# A nanobody against a Streptomyces N-acetyltransferase

An arginine on a β-strand offers its long, positively charged side chain amid tyrosines, histidines and a nearby alanine-rich helix. This site belongs to a Streptomyces N-acetyltransferase, and the binder is a nanobody. All structures and outcomes here are model predictions, untested by experiment.

Target: MSSEEQVPVTEQLIDNIDQGRFELCRDDDLVGWLYYTHLKPNRYALRHTEVEMSHRHEGVGGALVRRVFDEIRARGGTITAICPFVVDYLSRTTAHADLVDARHPGYSDRAAAESARVAAGG

Starting nanobody: QVQLQESGGGLVQPGGSLRLSCAASGSSISNAFVGWYRQAPGKQREPVAISDIFGNTDYAEPVKGRFTISRDNAQNKVYLQMNSLKPEDTAVYYCWLESAFSPGESWGQGTQVTVSS

The two are predicted to dock like this:
């Protein structure tokens, strides 16, 4: 019998401080993670988003970013948007404008973030 | 694959100054967060100063106003100017680098700073 039979999907965000990443788990499977850096406890530079290969096209990336934003907001924090996926997510709505750090916003343009990412990887 | 090598540590009297240097090889620091951490005996390693890829800097509260991080992207070096040193600043200082767009961080071997009369 499959686990989808009458059992709702459980989704949990875990802060893996040792690896500097937020981890999204669904039914105890690690499905996505987002690396961060911060010197101060309230400012998070969101650097890199990964989605487990077998869970692609299941809305993991969006869910991960939303959960991370909710968690950082609950901590009273702000973000610096570096990861192109995060920059793109922010560009699609104004709902999270208050979360972007006023002094250290990062990239506001996905193309700029993507170009920088490519240059850094080359 | 990024390698970091610190220099400039030593023994200094309270109120004195030191400048730490960190040479990076294997990748450009232009696309990385760079910084300095320190670890005093019996304590956890703690952040001291960070420089991001946009040129912004952040400092731990105990060193704010006394320490200055800088970077030279052309020479692939990171510096920490330490002024008005106090005995509480005694620690091993580690150069640190973290890729801005991918997982991965690198640490130097550390350089001892001792502030004592």
């Amino acid at each position: 019998m499959s686990s989808e039979e009458q059992v709702p999907v459980t989704e949990q965000l875990i802060d893996n401080i040792d690896q500097g990443r937020f981890e999204l788990c669904r039914d105890d499977d690690l499905v996505g993670w987002l690396y961060y850096t911060h010197l101060k406890p309230n400012r998070y530079a969101l650097r890199h988003t990964e989605v487990e290969m077998s869970h692609r096209h299941e809305g993991v990336g969006g869910a991960l970013v939303r959960r991370v934003f909710d968690e950082i907001r609950a901590r009273g924090g702000t973000i610096t948007a570096i990861c192109p996926f995060v920059v793109d997510y922010l560009s699609r709505t104004t709902a999270h404008a208050d979360l972007v750090d006023a002094r250290h916003p990062g990239y506001s343009d996905r193309a700029a973030a993507e170009s920088a990412r490519v240059a850094a990887g080359g | 694959q990024v390698q970091l090598q610190e220099s400039g540590g030593g023994l200094v009297q309270p109120g004195g100054s030191l400048r730490l240097s960190c040479a990076a090889s294997g990748s450009s620091i232009s696309n990385a967060f760079v910084g300095w951490y320190r670890q005093a005996p019996g304590k956890q390693r703690e952040p001291v100063a960070i420089s991001d890829i946009f040129g912004n800097t952040d400092y731990a509260e105990p060193v704010k106003g006394r320490f200055t991080i800088s970077r030279d992207n052309a020479q692939n070096k990171v510096y920490l100017q330490m002024n008005s040193l106090k005995p509480e600043d005694t620690a091993v200082y580690y150069c640190w680098l973290e890729s801005a767009f991918s997982p991965g961080e690198s640490w130097g071997q550390g350089t001892q700073v001792t502030v004592s009369s």

Numbering is sequential along each chain, with no antibody scheme. Each step swaps binder residues in the running best, initially the starting nanobody.

## Ser99Thr

Problem: Summarise the predicted binding consequence of Ser99Thr in CDR3.

Solution: Essentially unaltered binding, and serine stays. Both residues hydrogen-bond to target Arg47 through their backbone, which probably makes the extra methyl group unimportant.

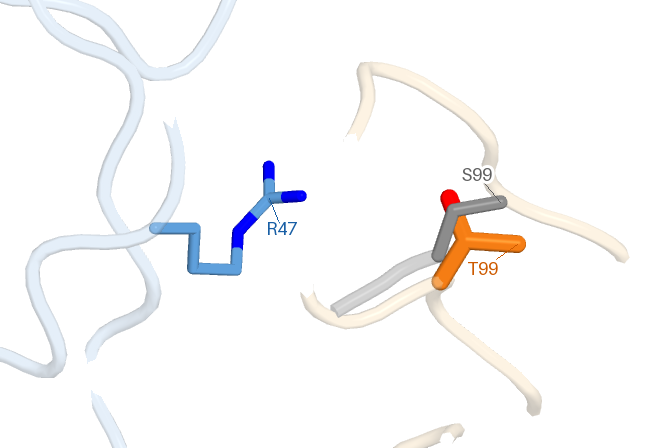
Ser99Thr beside target Arg47, with the old side chain gray, the new one orange and target residues blue. Each close-up shows one of several predicted models, with close polar atoms joined by dashes; only those that persist from model to model count as bonds in the text.

## Phe101Leu

Problem: Is Phe101Leu in CDR3 predicted to weaken binding?

Solution: Yes, greatly. Phenylalanine touches target Ile82, Tyr107, Ala116, Arg117 and Ala120, and its backbone hydrogen-bonds to His48. With leucine, the nanobody cannot be placed reliably, suggesting that the broad ring anchors the complex.

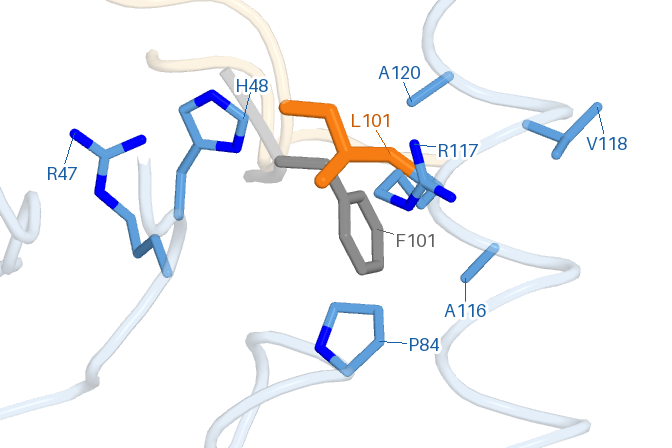
Phe101Leu with target His48, Pro84, Ala116, Arg117 and Ala120.

## Asn31Tyr

Problem: With Asn31Tyr in CDR1, would you predict a stronger or weaker binder?

Solution: Stronger, and the swap is kept. Asparagine reaches only target Ala120, while tyrosine also covers Ala116 and Ala119. Their small side chains plausibly leave a flat surface for a ring. Binder Asp58 also gains a salt bridge to target Lys40, and binder Phe101 a contact with Pro84.

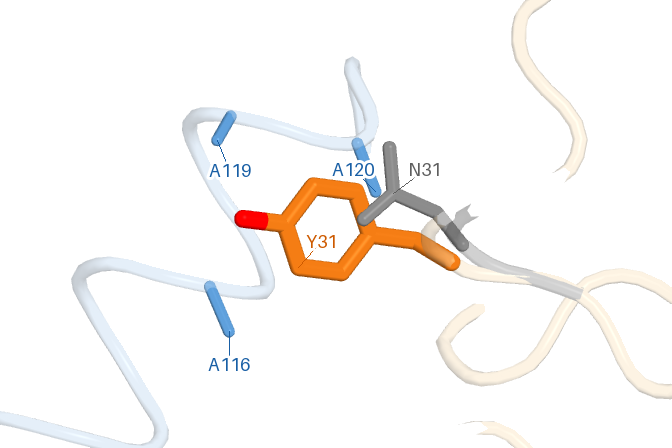
Asn31Tyr with target Ala116, Ala119 and Ala120.

## Phe54Ile

Problem: Relative to the running best, should Phe54Ile in CDR2 raise or lower predicted binding?

Solution: Lower it sharply. Isoleucine retains target Gly106 and Tyr107 but misses Ile82. Neighbouring binder residues gain contacts, yet Phe101 loses its hydrogen bond to target His48, so the disturbance appears to spread into CDR3.

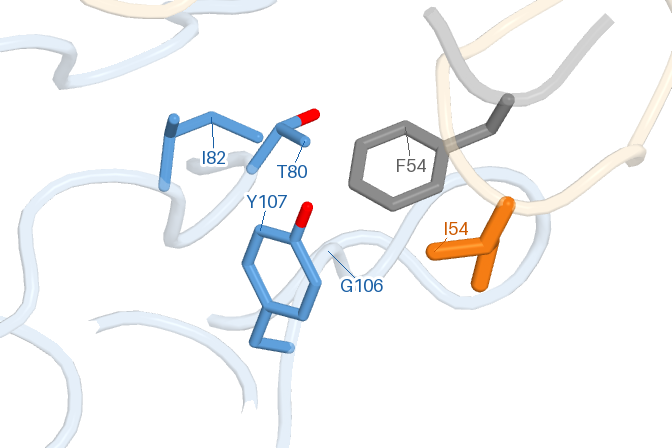
Phe54Ile with target Ile82, Gly106 and Tyr107.

## Phe33Tyr

Problem: What would you expect Phe33Tyr in CDR1 to do to binding, if anything?

Solution: Probably weaken it severely. Phenylalanine lies against target Thr37, Ala45, Arg47 and Ile82, whereas tyrosine keeps only Ala45. This snug spot seems unable to accommodate an added hydroxyl.

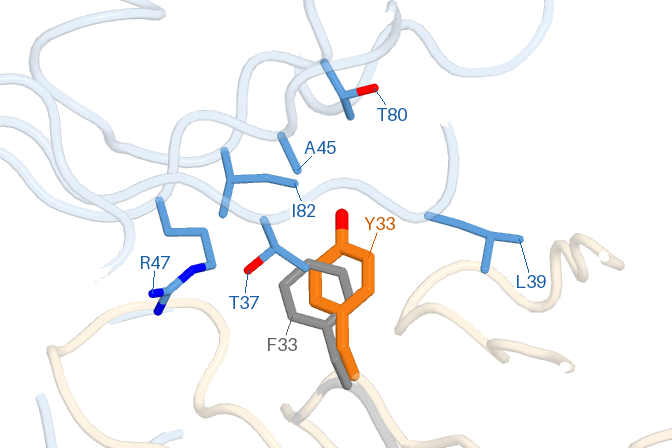
Phe33Tyr with target Thr37, Ala45, Arg47 and Ile82.

## Phe33Asp and Asp58Asn

Problem: Summarise the predicted effect of Phe33Asp in CDR1 with Asp58Asn in CDR2.

Solution: Greatly reduced binding, with no dependable docking arrangement. One swap puts a charge in place of a well-surrounded ring, and the other removes the charge that pairs with target Lys40 and Arg43. This step cannot separate their effects.

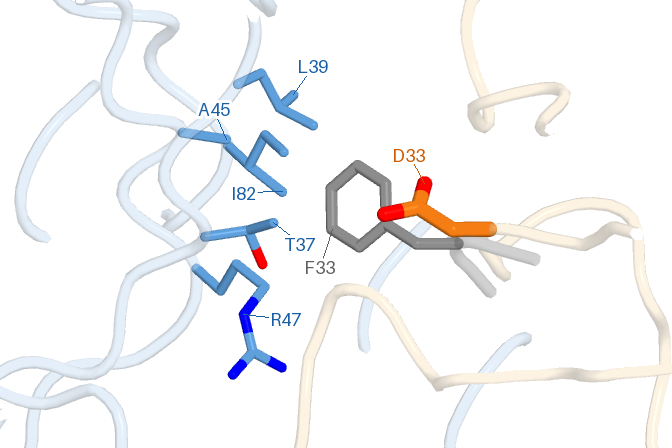
Phe33Asp with target Thr37, Ala45, Arg47 and Ile82.

## Ser99Glu and Ser102Gly

Problem: Are Ser99Glu and Ser102Gly, both in CDR3, together predicted to weaken binding?

Solution: No, they strengthen it, and both are kept. Each position retains its backbone hydrogen bond to target Arg47, while binder Asp58 loses its salt bridges and Pro103 its contact with target His48. These contacts do not explain the gain.

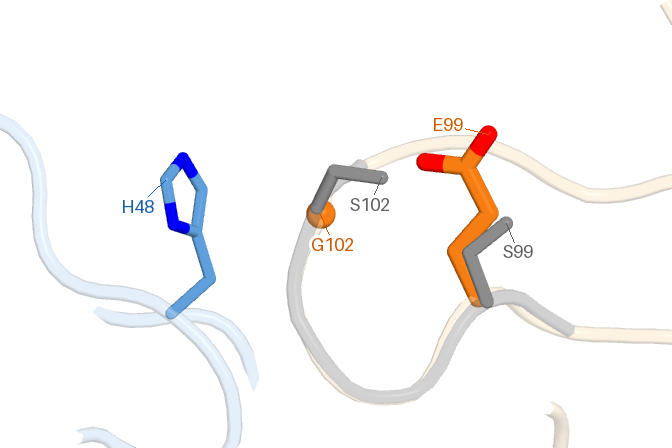
Ser99Glu and Ser102Gly with target His48.

## Asn56Leu

Problem: Would Asn56Leu in CDR2 give a stronger or weaker predicted binder?

Solution: Weaker. Asparagine both touches and hydrogen-bonds to target His104. Leucine keeps the contact, but its nonpolar side chain cannot make the bond and may be a poor match for histidine.

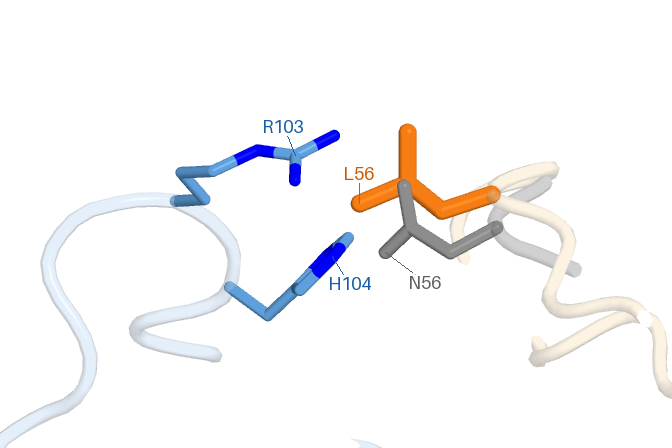
Asn56Leu with target Arg103 and His104.

## Tyr31Glu and Trp96Pro

Problem: Would Tyr31Glu in CDR1 with Trp96Pro in CDR3 be expected to raise or lower binding?

Solution: Lower it, by a wide margin. Glutamate touches only Ala120 of the target's alanine patch. Tryptophan merely grazes target Thr37, but proline, which loses even that, could distort CDR3. Either swap may be responsible.

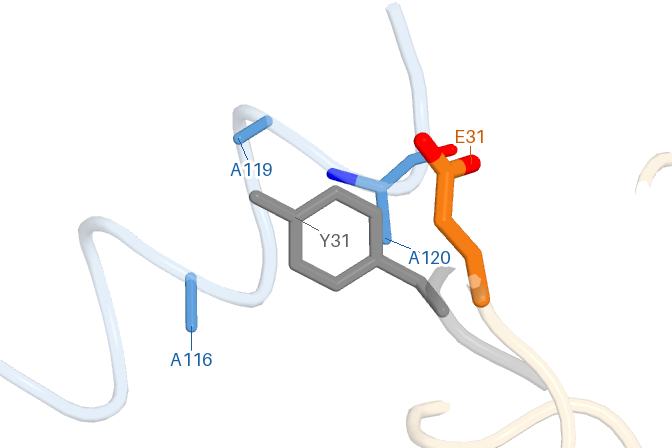
Tyr31Glu with target Ala116, Ala119 and Ala120.

## Asn56Tyr

Problem: What do you expect Asn56Tyr in CDR2 to do to binding?

Solution: Probably little, so asparagine stays. Like leucine, tyrosine touches target His104 without the hydrogen bond, so that bond is not indispensable. Perhaps an aromatic ring against histidine compensates where leucine cannot.

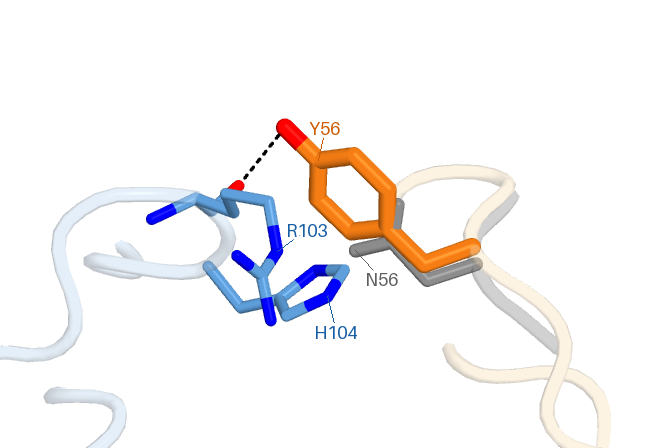
Asn56Tyr with target Arg103 and His104.

## Tyr31Phe and Phe54Pro

Problem: Summarise the predicted consequence of Tyr31Phe in CDR1 with Phe54Pro in CDR2.

Solution: Much reduced binding. Phe31 still covers the same target alanines, but Pro54 loses Ile82, Gly106 and Tyr107, and binder Asn56 loses its bond to target His104. Proline is the likelier cause, though it is not tested alone.

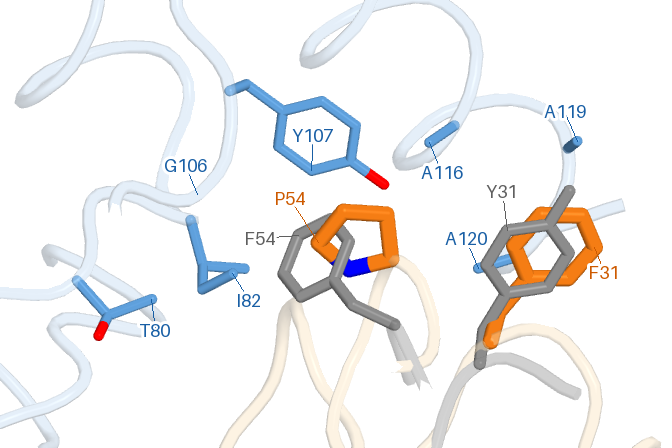
Tyr31Phe and Phe54Pro with target Ile82, Gly106, Tyr107, Ala116, Ala119 and Ala120.

## Pro103Asn

Problem: Does Pro103Asn in CDR3 weaken predicted binding?

Solution: Yes, it does. Asparagine preserves the contact with target Tyr35 and even adds a hydrogen bond to it. The contacts leave the decline unexplained, but proline's rigidity may help shape the loop.

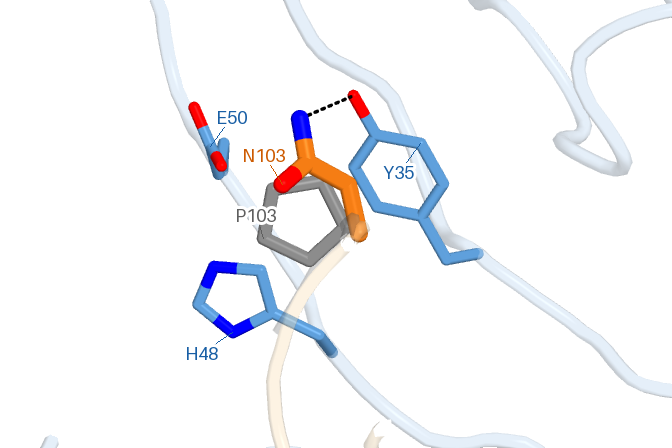
Pro103Asn with target Tyr35, His48 and Glu50.

## Tyr31Val and Phe33Leu

Problem: With Tyr31Val and Phe33Leu in CDR1, would you predict a stronger or weaker binder?

Solution: Far weaker. Valine keeps only target Ala120, and leucine only Thr37. Both are hydrophobic but apparently lack the reach of the rings, and their shares of the loss are unknown.

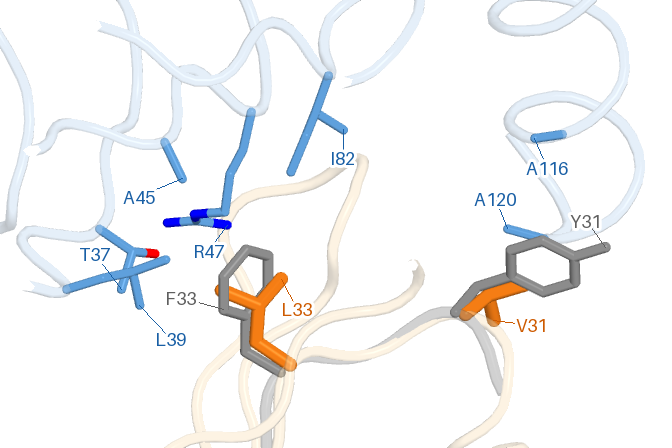
Tyr31Val and Phe33Leu with target Thr37, Ala45, Arg47, Ile82, Ala116 and Ala120.

## Phe54Leu

Problem: Relative to the running best, would Phe54Leu in CDR2 be expected to raise or lower binding?

Solution: Lower it, most likely. Like isoleucine, leucine retains target Gly106 and Tyr107 but misses Ile82. Binder Phe101 also loses contact with Tyr107. A ring seems necessary to span this patch.

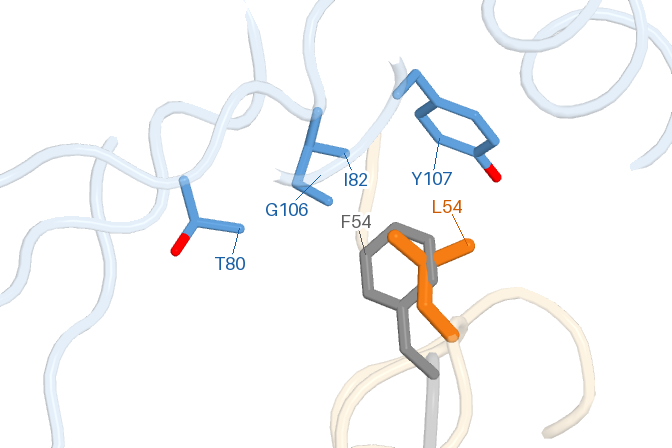
Phe54Leu with target Ile82, Gly106 and Tyr107.

## Phe33Gly

Problem: What would you expect from Phe33Gly in CDR1?

Solution: Probably much weaker binding. Glycine has no side chain and makes no lasting contact, giving up target Thr37, Ala45, Arg47 and Ile82. Together with the tyrosine result, this suggests a space closely fitted to phenylalanine.

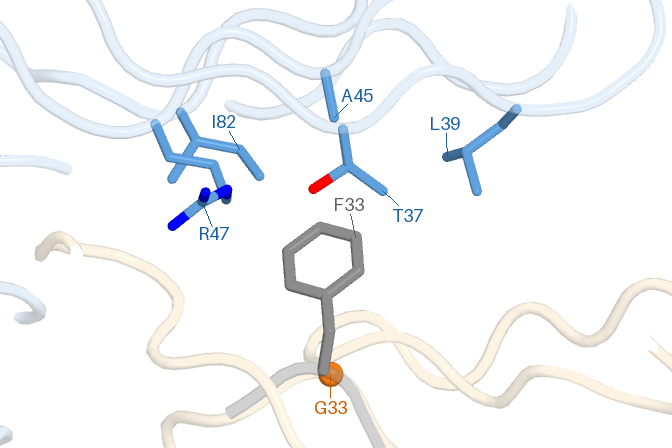
Phe33Gly with target Thr37, Ala45, Arg47 and Ile82.

## Asp58Asn

Problem: Summarise the predicted binding consequence of Asp58Asn alone in CDR2.

Solution: Enhanced binding, and the swap is kept. Both residues touch target Leu39 and Lys40 and hydrogen-bond to the Lys40 backbone, so contacts alone give no explanation. Aspartate has no salt bridge in the running best, and a neutral amide may be easier to shield from water. The result also points to Phe33Asp as the problem in the earlier pairing, although the background has changed.

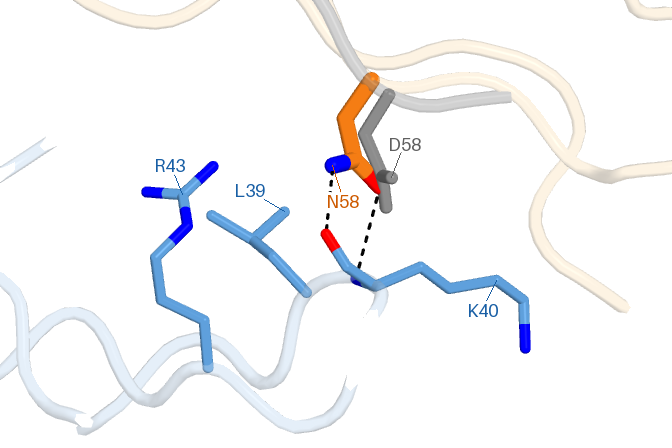
Asp58Asn with target Leu39, Lys40 and Arg43.

## Ile53Gly

Problem: Is Ile53Gly in CDR2 predicted to weaken binding?

Solution: Yes, markedly. Isoleucine rests against target Tyr107, and glycine loses that contact. Added flexibility might also unsettle the binder's neighbouring Phe54.

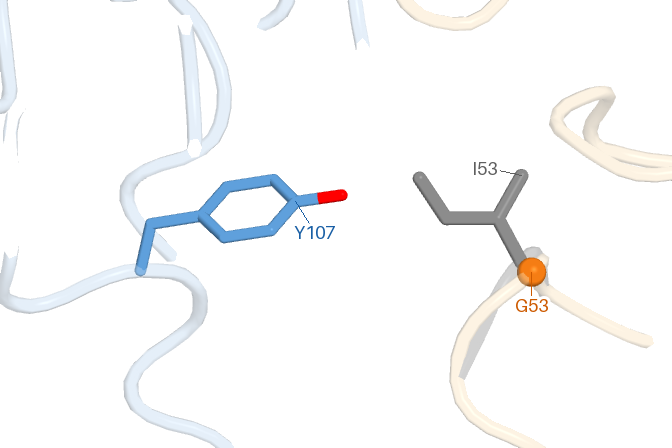
Ile53Gly with target Tyr107.

## Gly102Ser

Problem: Would Gly102Ser in CDR3 make a stronger or weaker predicted binder?

Solution: Weaker. The backbone bond to target Arg47 survives, while binder Asn58 shifts its hydrogen bond from the target's Lys40 backbone to that of Leu39. Glycine may permit a more favorable loop shape. This reversal supports a role for glycine in the earlier paired gain, leaving that of Glu99 unresolved.

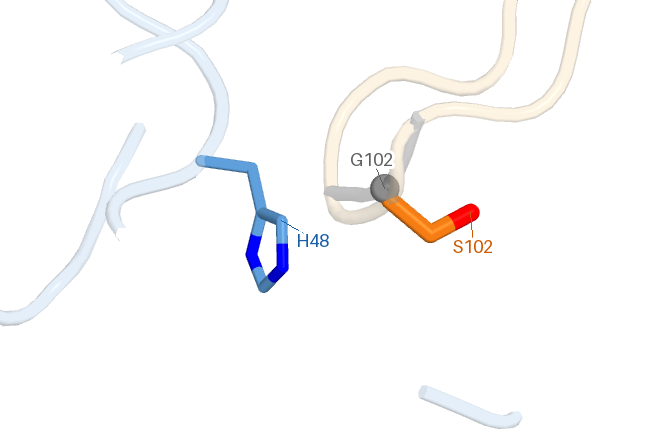
Gly102Ser with target His48.

## What this target wants

The best design overall carries Asn31Tyr, Asp58Asn, Ser99Glu and Ser102Gly. It is predicted to bind far better than the start, with a confidently modelled interface.

Final nanobody: QVQLQESGGGLVQPGGSLRLSCAASGSSISYAFVGWYRQAPGKQREPVAISDIFGNTNYAEPVKGRFTISRDNAQNKVYLQMNSLKPEDTAVYYCWLEEAFGPGESWGQGTQVTVSS

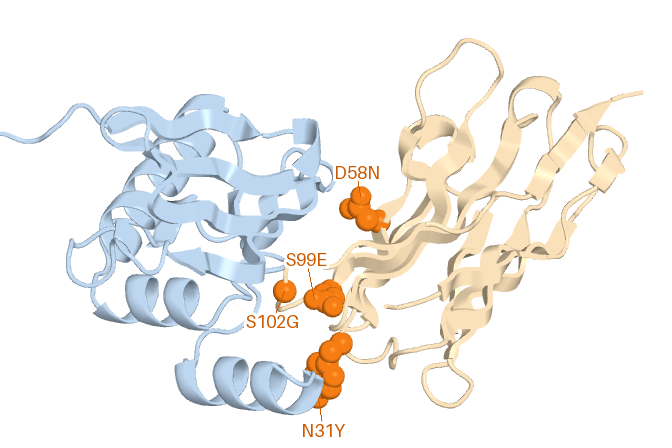
The final complex, with the target pale blue, the binder pale orange and side chains that differ from the start as orange spheres.

The predictions favor binder phenylalanines at 33, 54 and 101, surrounding target Ile82, with Ile53 against target Tyr107. They also favor tyrosine at 31, laid across the target's helical alanines.

In CDR3, the modelled grip on target Arg47 combines a salt bridge from binder Glu98, never varied here, with backbone hydrogen bonds from positions 99 and 102. Glycine is preferred at 102 and proline at 103, while 99 appears more tolerant. In CDR2, neutral asparagine is favored at 58, and asparagine or tyrosine at 56.

The predictions argue against shrinking the rings, adding a hydroxyl at 33, stripping the side chain from 53 or placing leucine at 56. An extra hydrogen bond or salt bridge does not by itself promise better predicted binding, and close aromatic fit appears to matter more.